Scientist: Which surface does this antibody Fv cover on the organic hydroperoxide resistance transcriptional regulator from Alphaproteobacteria?

The target is: MDRSLTTDDLLCFSVYAVNHAISRLYRPLLAPLGLTYPQYLVLVALWDRDQRRVNDLGAELQLDSNTLTPLLKRMEAAGLVTRQRNPEDERSLIVTLTAKGRDLQSHAGALTTCVQDAMGEDLDELAALRDRLHALRDRLEQQ

The starting binder is: VH: QVQLVQSGAEVKKPGASVKVSCKAFGYNFLKDVIHWVRQAPGQGLEWVGWIYPKINMINYAQKFQGRVTMTRDTSISTAYMELSRLRSDDTAVYYCARAPAGERIAKIWGQGTMVTVSS VL: DIQMTQSPSSVSASVGDRVTIACRASESIDNNLNWYQQRPGKAPQLLIYAASNLASGVPSRFSGSGSGTDFTLTINSLQPEDFATYYCQQYEGMTLTFGGGTKLEIK

The two are predicted to dock like this:
């Protein structure tokens, strides 16, 4: 039995490395807009459906409150969103795009095209990879 | 040597358009954002907009929205700024400047292009 | 757009003097502020980035400070080459805004 493991032997590190490669790809693309990658993900979610409860946004983005709350505070300070009490439930907060946050959507097409081109695989291979990753996710979530 | 070289001075009549070029030398044109900044005689600096040539992503200052068009030709490492419906208060030196996309700091500036708008 | 207010618009000083130039943003920009020096007939040159970091080759007599909305550029012991116009510039978000400039003149 080989007791000398390297990070290349670990599937979990391979997934971690791909996630970091995606983040590094986005960083120079988002920097001219003044955005980090997590902030961009929040904007993408709100561009799809605005005026979201914080908990629902966290569930969609798979972010816990310890990560999401400071992120949203920074986005609010940057003028991208507002956080307001839910008029129907004052204990919850609603996240809403500002005009500044909404106007950034005009750049999303250029970002999407560039990222898709960087992945460069044929659509069938990308779909198969996605399905394998979903299967792994589902298996891990049953533990 | 890293530098930005701009097209020569232009004299235009009110109502015309002008297109200024900015050619990059000595660096990867696709790694940077190109800013356009103008300066009227005796006045301060005014940001016009930026273009990110790699992905053709563009942002204009509100004042110029609708009159400015920024383009690029990546095959010759050149950015362009076109300003239409010129008026006398568009008389200025127009600079291009590069900022590495990850740094957002304009370290290298072109020599400037004087655009004079007079009847 | 974030407005940048720069003061004073001009200052007269002598070689050896200490000069302070102020810049105020209309909303917080954290430390996303640059300072540029422009000599007559020349393109601007970067002096300070991220509010307080000296650009390469800039003499230590230049310093920047501040965060949020209030920023200063300080020049200790002015030299003859320091007589120029100075601009602050914010880069919070996707837009840029310059201050109105401060012309530093020899007294």
């Amino acid at each position: 039995m080989d007791r000398s493991l390297t990070t290349d032997d670990l599937l979990c590190f391979s997934v971690y490395a791909v996630n970091h490669a995606i983040s590094r790809l986005y960083r120079p693309l988002l920097a001219p807009l003044g955005l980090t990658y997590p902030q961009y993900l929040v904007l993408v979610a709100l561009w799809d459906r605005d005026q979201r409860r914080v908990n629902d946004l966290g569930a969609e983005l798979q972010l816990d409150s310890n990560t999401l709350t400071p992120l949203l505070k920074r986005m609010e300070a940057a003028g991208l969103v507002t956080r307001q009490r839910n008029p129907e439930d004052e204990r919850s907060l609603i996240v809403t795009l500002t005009a500044k946050g909404r106007d950034l959507q005009s750049h999303a097409g250029a970002l999407t095209t560039c990222v898709q081109d960087a992945m460069g695989e044929d659509l069938d291979e990308l779909a198969a990879l996605r399905d394998r990753l979903h299967a792994l996710r589902d298996r891990l979530e049953q533990q | 040597q890293v530098q930005l070289v701009q097209s020569g001075a232009e004299v235009k009549k009110p109502g015309a358009s002008v297109k200024v070029s900015c050619k990059a030398f000595g660096y990867n044109f696709l790694k940077d954002v190109i800013h356009w900044v103008r300066q009227a005689p005796g006045q301060g600096l005014e940001w016009v907009g930026w273009i990110y040539p790699k992905i053709n992503m563009i942002n204009y200052a509100q004042k110029f929205q609708g009159r400015v068009t920024m383009t690029r030709d990546t095959s010759i490492s050149t950015a362009y700024m076109e300003l239409s419906r010129l008026r006398s208060d568009d008389t200025a030196v127009y600079y291009c400047a590069r900022a590495p996309a990850g740094e957002r700091i304009a370290k290298i500036w072109g020599q400037g292009t004087m655009v004079t708008v007079s009847s | 757009d974030i407005q940048m207010t720069q003061s004073p618009s001009s200052v007269s000083a002598s070689v050896g003097d200490r000069v302070t130039i102020a810049c105020r943003a209309s909303e917080s920009i954290d430390n996303n502020l640059n300072w540029y020096q422009q000599r007559p007939g020349k393109a601007p040159q970067l002096l300070i980035y991220a509010a307080s970091n000296l650009a390469s080759g800039v003499p230590s007599r230049f310093s920047g400070s501040g965060s949020g909305t209030d920023f200063t550029l300080t020049i200790n012991s002015l030299q003859p080459e320091d007589f120029a116009t100075y601009y602050c510039q914010q880069y919070e978000g996707m837009t840029l805004t310059f201050g109105g400039g401060t012309k530093l003149e020899i007294k």

Colleague: It covers a mostly helical, hydrophobic patch around target Leu29, Pro32 and Leu33, extending to Leu104, Leu111 and Cys114. Binder residues carry a VH or VL label, and unlabelled ones are the target's. Numbering is sequential along each chain. All structures and outcomes here are computed, so they are plausible estimates rather than measurements.

Scientist: Is binding weaker or stronger with VH Trp50→Phe + VL Gly93→Leu?

Colleague: Much weaker, by prediction. VH Trp50 originally rests against Pro32 and Leu33, while VL Gly93 only grazes the target. The variant has no reliable pose. The smaller ring may cover that patch poorly, but neither swap is isolated.

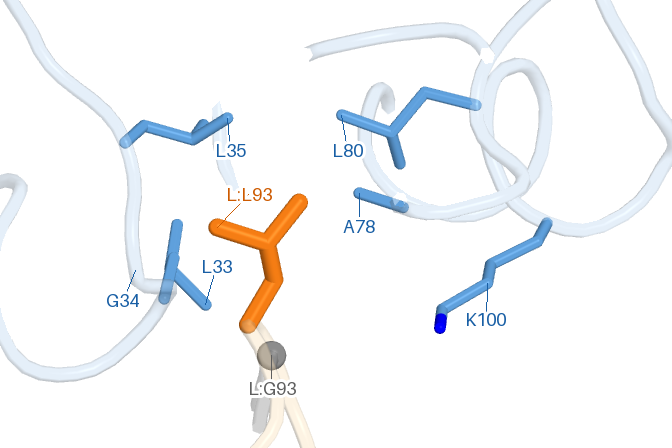
VL Gly93→Leu near Leu33, Gly34 and Lys100, with the old side chain gray, the new one orange and target residues blue. Here and below, any dashes link polar atoms that lie close in one sampled model; the description keeps to bonds found in a majority of the models.

Scientist: Is VH Gly102→Glu beneficial, detrimental or neutral?

Colleague: Beneficial, in the prediction. Glycine in this CDR-H3 position hardly reaches Ala31. Glutamate lies against Arg27 and Pro28 and forms a salt bridge with the arginine, which probably outweighs VH Met57 losing Pro32. This becomes the running best.

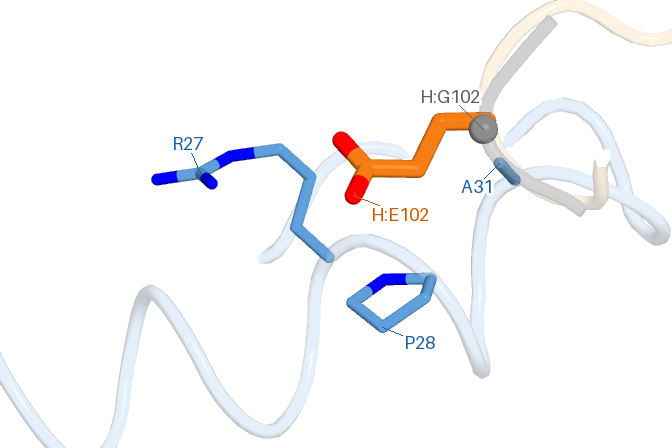
VH Gly102→Glu beside Arg27, Pro28 and Ala31.

Scientist: Does VH Glu102→Asp + VL Glu92→Met + VL Gly93→Val enhance affinity over the running best?

Colleague: No, predicted affinity is greatly diminished. Aspartate keeps the charge but loses the Arg27 bridge and Pro28 contact, plausibly because it is one carbon shorter. Both VL positions have marginal contact at most, before and after, though they could contribute.

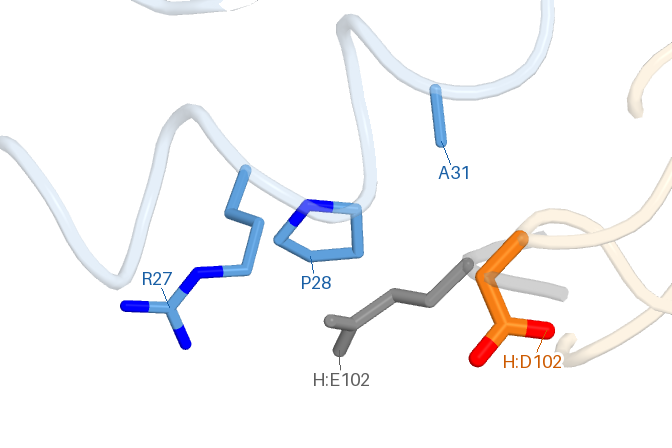
VH Glu102→Asp beside Arg27, Pro28 and Ala31.

Scientist: How does predicted affinity change with VH Ile58→Asp?

Colleague: It holds about steady. Either side chain only brushes His107, so this CDR-H2 position seems to matter little. VH Tyr52 gains a hydrogen bond to the Pro28 backbone, while VH Met57 loses Leu111. The swap is not kept.

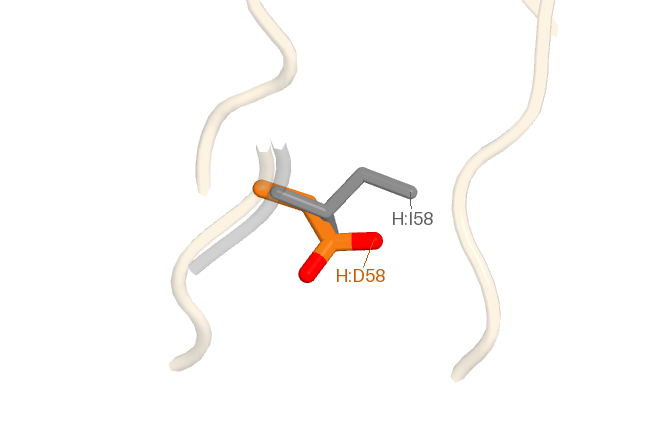
VH Ile58→Asp, with no target residue close enough to draw.

Scientist: Which way does VH Ala106→Gly + VL Asp30→Gly + VL Thr95→Asp shift affinity?

Colleague: Neither way; it is expected to stay similar. None of these positions touches the target consistently, before or after. VH Arg104 loses its packing against Ala31 at no evident cost, and the running best stands.

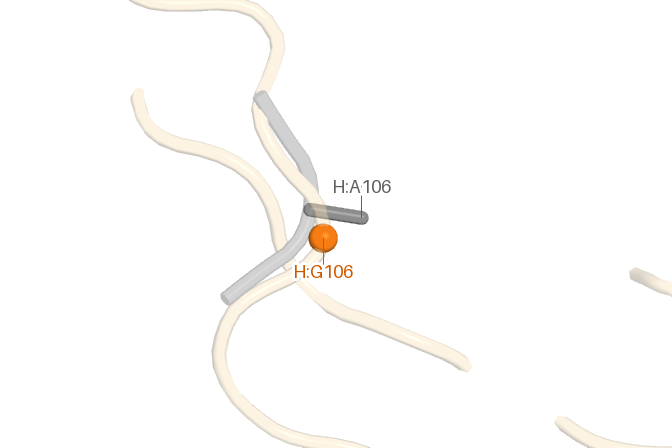
VH Ala106→Gly, with no target residue close enough to draw.

Scientist: Weaker or stronger with VH Arg104→Val?

Colleague: Weaker, as modelled. Arginine leans on Ala31 and hydrogen-bonds to its backbone. Valine is short, has no side-chain donor and makes no lasting contact, which likely explains the loss.

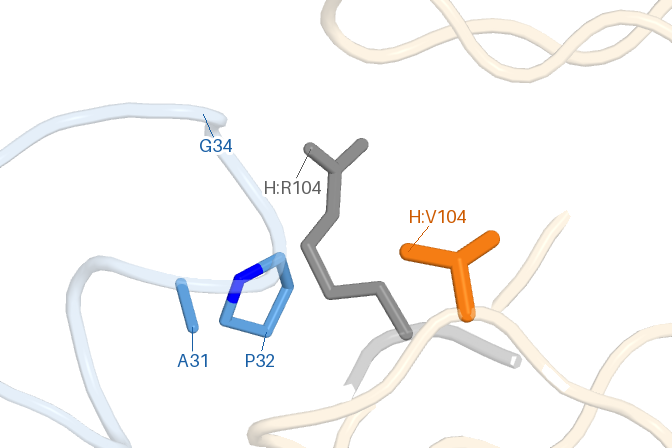
VH Arg104→Val near Ala31, Pro32 and Gly34.

Scientist: How would you label VH Trp50→Tyr + VH Tyr52→Lys + VL Gly93→Met?

Colleague: Predicted to be severely detrimental. The two original VH rings together cover Leu29, Pro32 and Leu33, while VL Gly93 sits at the margin. A smaller ring and a charge probably suit this nonpolar patch badly, but without a dependable pose the new contacts are unknown.

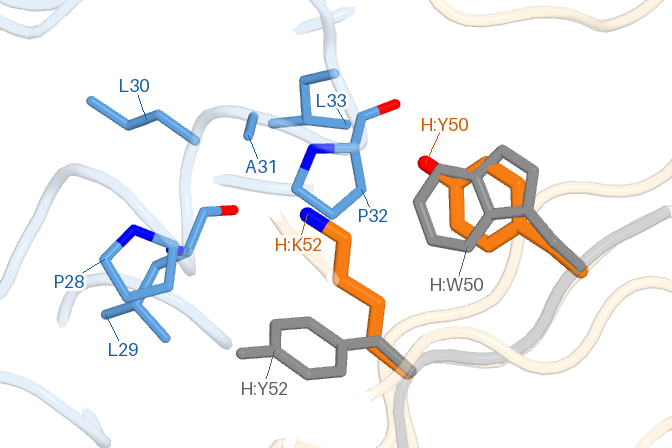
VH Trp50→Tyr + VH Tyr52→Lys, laid onto the earlier design's pose, near Leu29, Pro32 and Leu33.

Scientist: Is affinity enhanced by VH Ala101→Val + VH Glu102→Gln + VL Gly93→Phe?

Colleague: No, computed affinity is diminished. VH Val101 keeps alanine's contacts with Pro28 and Pro32, and VL Phe93 newly reaches Ala77, Ala78 and Lys100. However, neutral glutamine loses the Arg27 bridge, and VH Arg104 lets go of Ala31. Those losses seem to dominate.

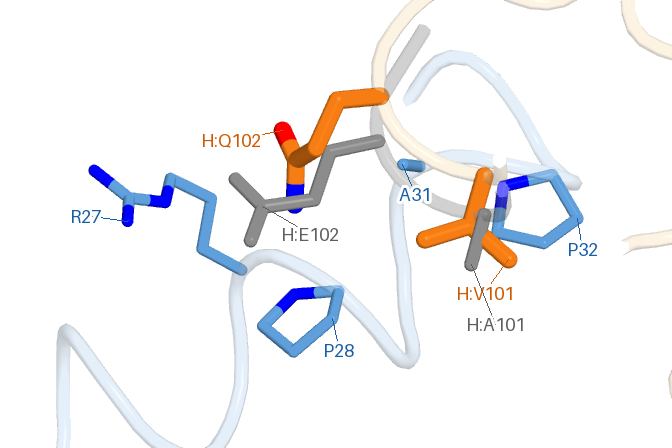
VH Ala101→Val + VH Glu102→Gln near Arg27, Pro28, Ala31 and Pro32.

Scientist: What happens to predicted affinity with VH Tyr52→Trp + VL Met94→Phe?

Colleague: It falls sharply. VH Trp52 keeps Leu29 and Pro32 and adds Pro28; VL Phe94 keeps Leu33 and Leu104 and adds Lys100. Yet VH Ala101 loses its packing with Pro28, and VH Glu102 with Arg27. The bulkier rings may displace CDR-H3, though the contacts hardly explain so large a drop.

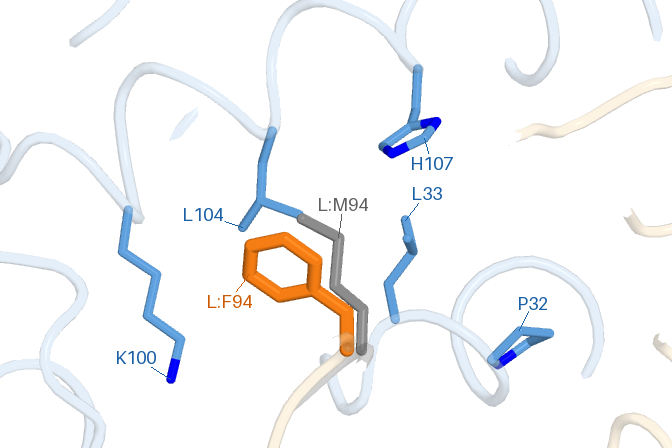
VL Met94→Phe near Leu33, Lys100 and Leu104.

Scientist: In which direction does VH Ile55→Pro + VL Leu96→Tyr move affinity?

Colleague: Upward, the prediction says. Proline retains isoleucine's contacts with Leu29 and Cys114. Nearby, VH Lys54 now meets Cys114 and VH Tyr52 hydrogen-bonds to the Pro28 backbone. Neither residue at VL 96 makes steady contact here. The benefit may come through loop shape, but cannot be assigned to one swap. Both enter the running best.

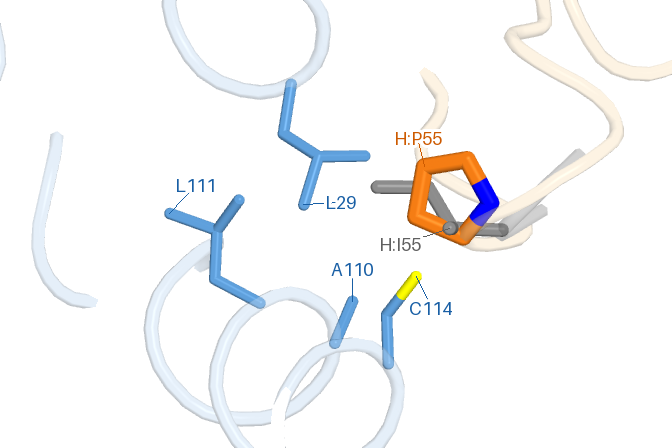
VH Ile55→Pro near Leu29, Leu111 and Cys114.

Scientist: Is the binder weaker or stronger with VL Gly93→Ile?

Colleague: Neither, by prediction. Glycine skims Pro32, Leu33 and Gly34, whereas isoleucine settles against Gly34. There is apparently room for this side chain but little reward, so glycine stays.

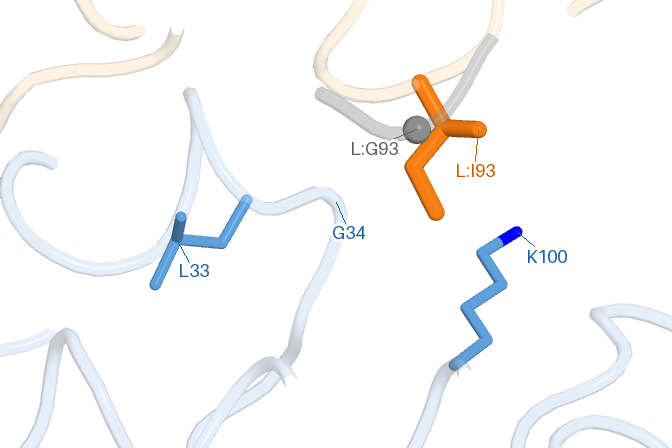
VL Gly93→Ile near Leu33, Gly34 and Lys100.

Scientist: Beneficial, detrimental or neutral: VH Lys54→Trp + VH Pro55→Ala + VL Met94→Pro?

Colleague: Predicted to be beneficial. Where lysine meets only Cys114, VH Trp54 spreads across Leu25, Pro28, Leu29 and Cys114. VH Ala55 keeps Cys114 but gives up Leu29, which VH Met57 picks up. VL Pro94 preserves methionine's contacts with Leu33 and Leu104.

Elsewhere, VH Asn59 gains His107, and VH Arg104 gains Pro32 as VH Tyr52 leaves it; the latter two lose their hydrogen bonds to the target backbone. The broad indole covering nonpolar surface is a plausible cause of the gain, though it is not isolated. All three swaps carry forward.

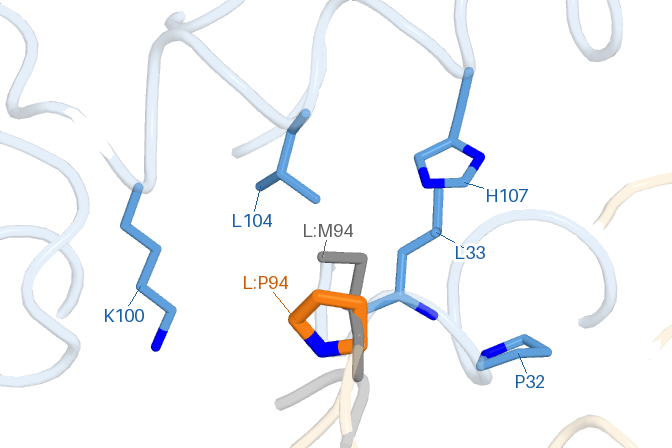
VL Met94→Pro near Leu33, Leu104 and His107.

Scientist: Does VH Tyr52→Glu + VH Glu102→Asp improve on the running best?

Colleague: No, expected affinity is far lower. Beforehand, VH Tyr52 covers Pro28 and Leu29, and VH Glu102 pairs with Arg27. No trustworthy pose emerges afterward. Putting charge against nonpolar residues and shortening the acid could both hurt.

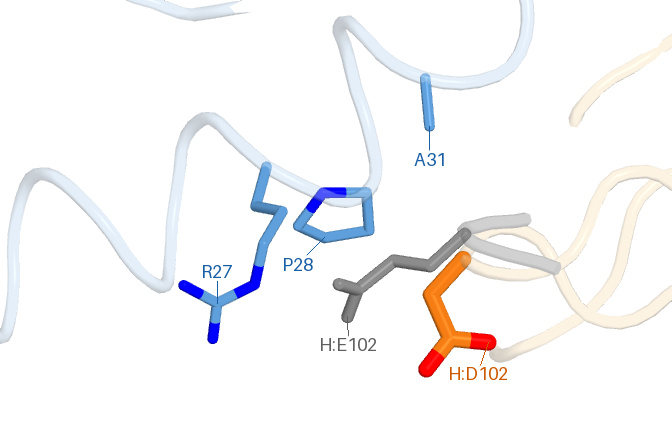
VH Glu102→Asp, laid onto the earlier design's pose, near Arg27, Pro28 and Ala31.

Scientist: Describe the change in predicted affinity with VH Glu102→Val + VL Gly93→Leu.

Colleague: It falls steeply. Valine still touches Arg27, Pro28 and Ala31 but cannot form the salt bridge. VL Leu93 reaches Lys100, and VH Tyr52 regains Pro32 and its Pro28 hydrogen bond. Meanwhile VL Tyr96 loses the packing and backbone hydrogen bond it makes with Pro32 in the running best. Either that or the missing charge could be responsible.

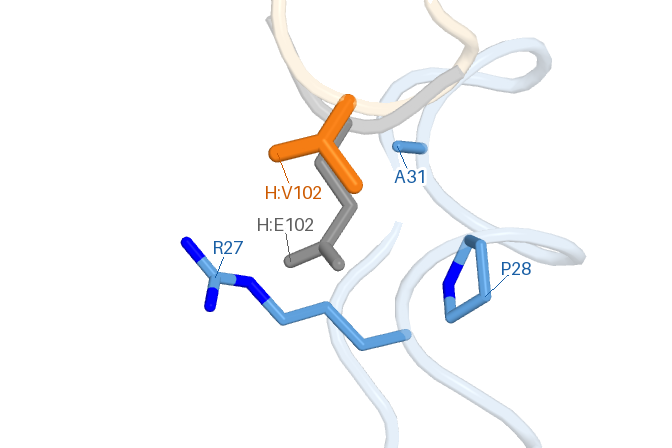
VH Glu102→Val beside Arg27, Pro28 and Ala31.

Scientist: Which way should VH Ala55→Pro shift affinity?

Colleague: Neither way; predicted affinity is about unchanged. Proline keeps Cys114 and recovers Leu29, while VH Met57 trades Leu29 for His107. VH Tyr52 regains Pro32 and its Pro28 hydrogen bond, but VH Trp54 loses Pro28. These exchanges appear to cancel, and alanine stays.

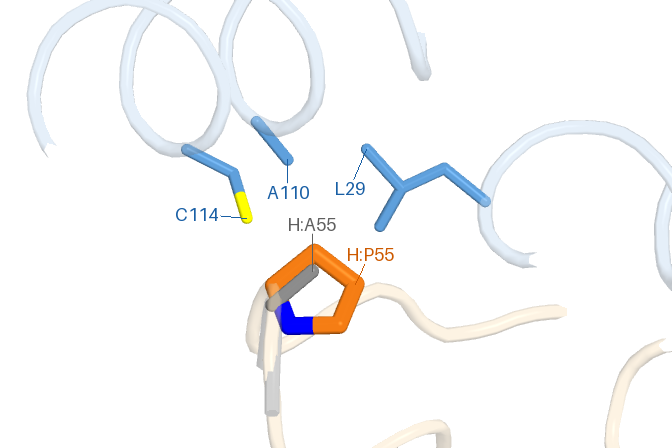
VH Ala55→Pro near Leu29, Ala110 and Cys114.

Scientist: Weaker or stronger with VH Glu102→Asp + VL Pro94→Leu?

Colleague: Far weaker, as computed. Leucine touches Leu33 and Leu104 just as proline does, but aspartate loses Arg27 and Pro28 and scarcely reaches Ala31. Among other shifts, VH Ala101 loses Pro28 and VH Asn59 its packing with His107. The short acid is again a suspect, although it never appears alone.

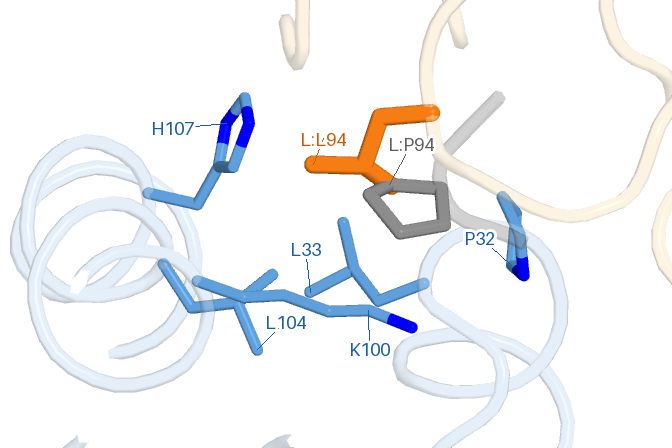
VL Pro94→Leu near Leu33, Leu104 and His107.

Scientist: Which label fits VH Trp50→Met + VH Glu102→Trp?

Colleague: Strongly detrimental, in the prediction. The swaps remove both the ring over Pro32 and Leu33 and the acid facing Arg27. Both plausibly matter, but the variant cannot be placed with confidence.

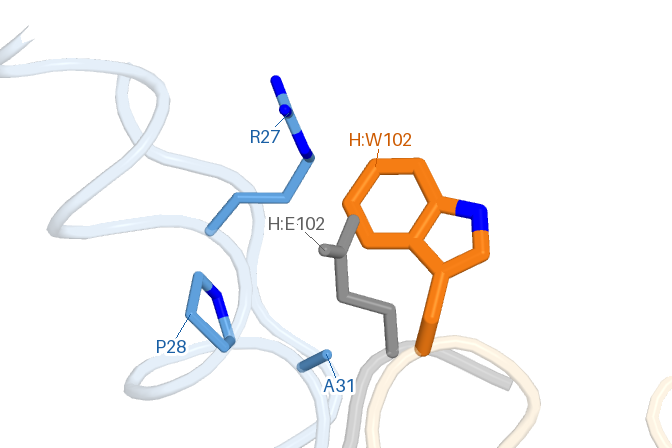
VH Glu102→Trp, laid onto the earlier design's pose, near Arg27, Pro28 and Ala31.

Scientist: Which design ranks highest overall?

Colleague: The one that differs from the start by VH Lys54→Trp + VH Ile55→Ala + VH Gly102→Glu + VL Met94→Pro + VL Leu96→Tyr. It is predicted to bind far better than the start, with a confidently modelled interface.

Its sequence is: VH: QVQLVQSGAEVKKPGASVKVSCKAFGYNFLKDVIHWVRQAPGQGLEWVGWIYPWANMINYAQKFQGRVTMTRDTSISTAYMELSRLRSDDTAVYYCARAPAEERIAKIWGQGTMVTVSS VL: DIQMTQSPSSVSASVGDRVTIACRASESIDNNLNWYQQRPGKAPQLLIYAASNLASGVPSRFSGSGSGTDFTLTINSLQPEDFATYYCQQYEGPTYTFGGGTKLEIK

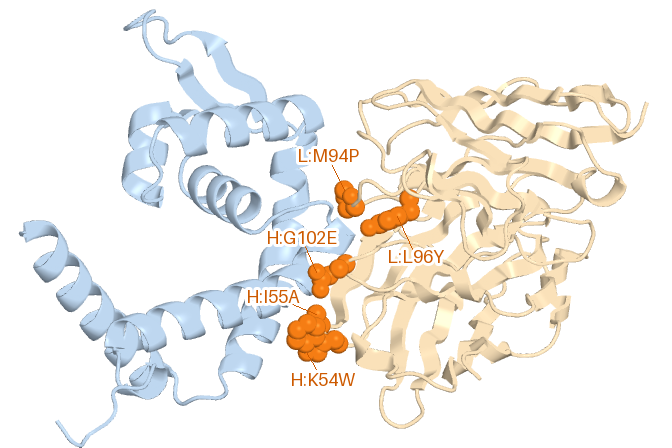
The whole final complex, with the target pale blue, the binder pale orange and side chains that differ from the start as orange spheres.

Scientist: So what does this target want from a binder?

Colleague: The predictions favor nonpolar cover from Leu25 to Leu33, supplied by aromatic VH Trp50, VH Tyr52 and VH Trp54, with support from VH Val33, VH Met57 and VH Ala101. Alanine or proline suits VH 55 beside Cys114, and compact VL Pro94 fits against Leu33 and Leu104.

Around that core they favor polar side chains with enough reach, most clearly VH Glu102 for Arg27 and VH Arg104 beside Ala31. The final model also has VH Asn59 hydrogen-bonded to His107, VL Tyr96 to the Pro32 backbone, and VL Glu27 paired with Lys100, though none is tested alone.

They argue against shortening or neutralizing VH Glu102, shortening VH Arg104, and replacing VH Trp50 or VH Tyr52, with most of that evidence coming from combined swaps. Extra bulk at VL 93 brings no predicted gain, even where it adds contact.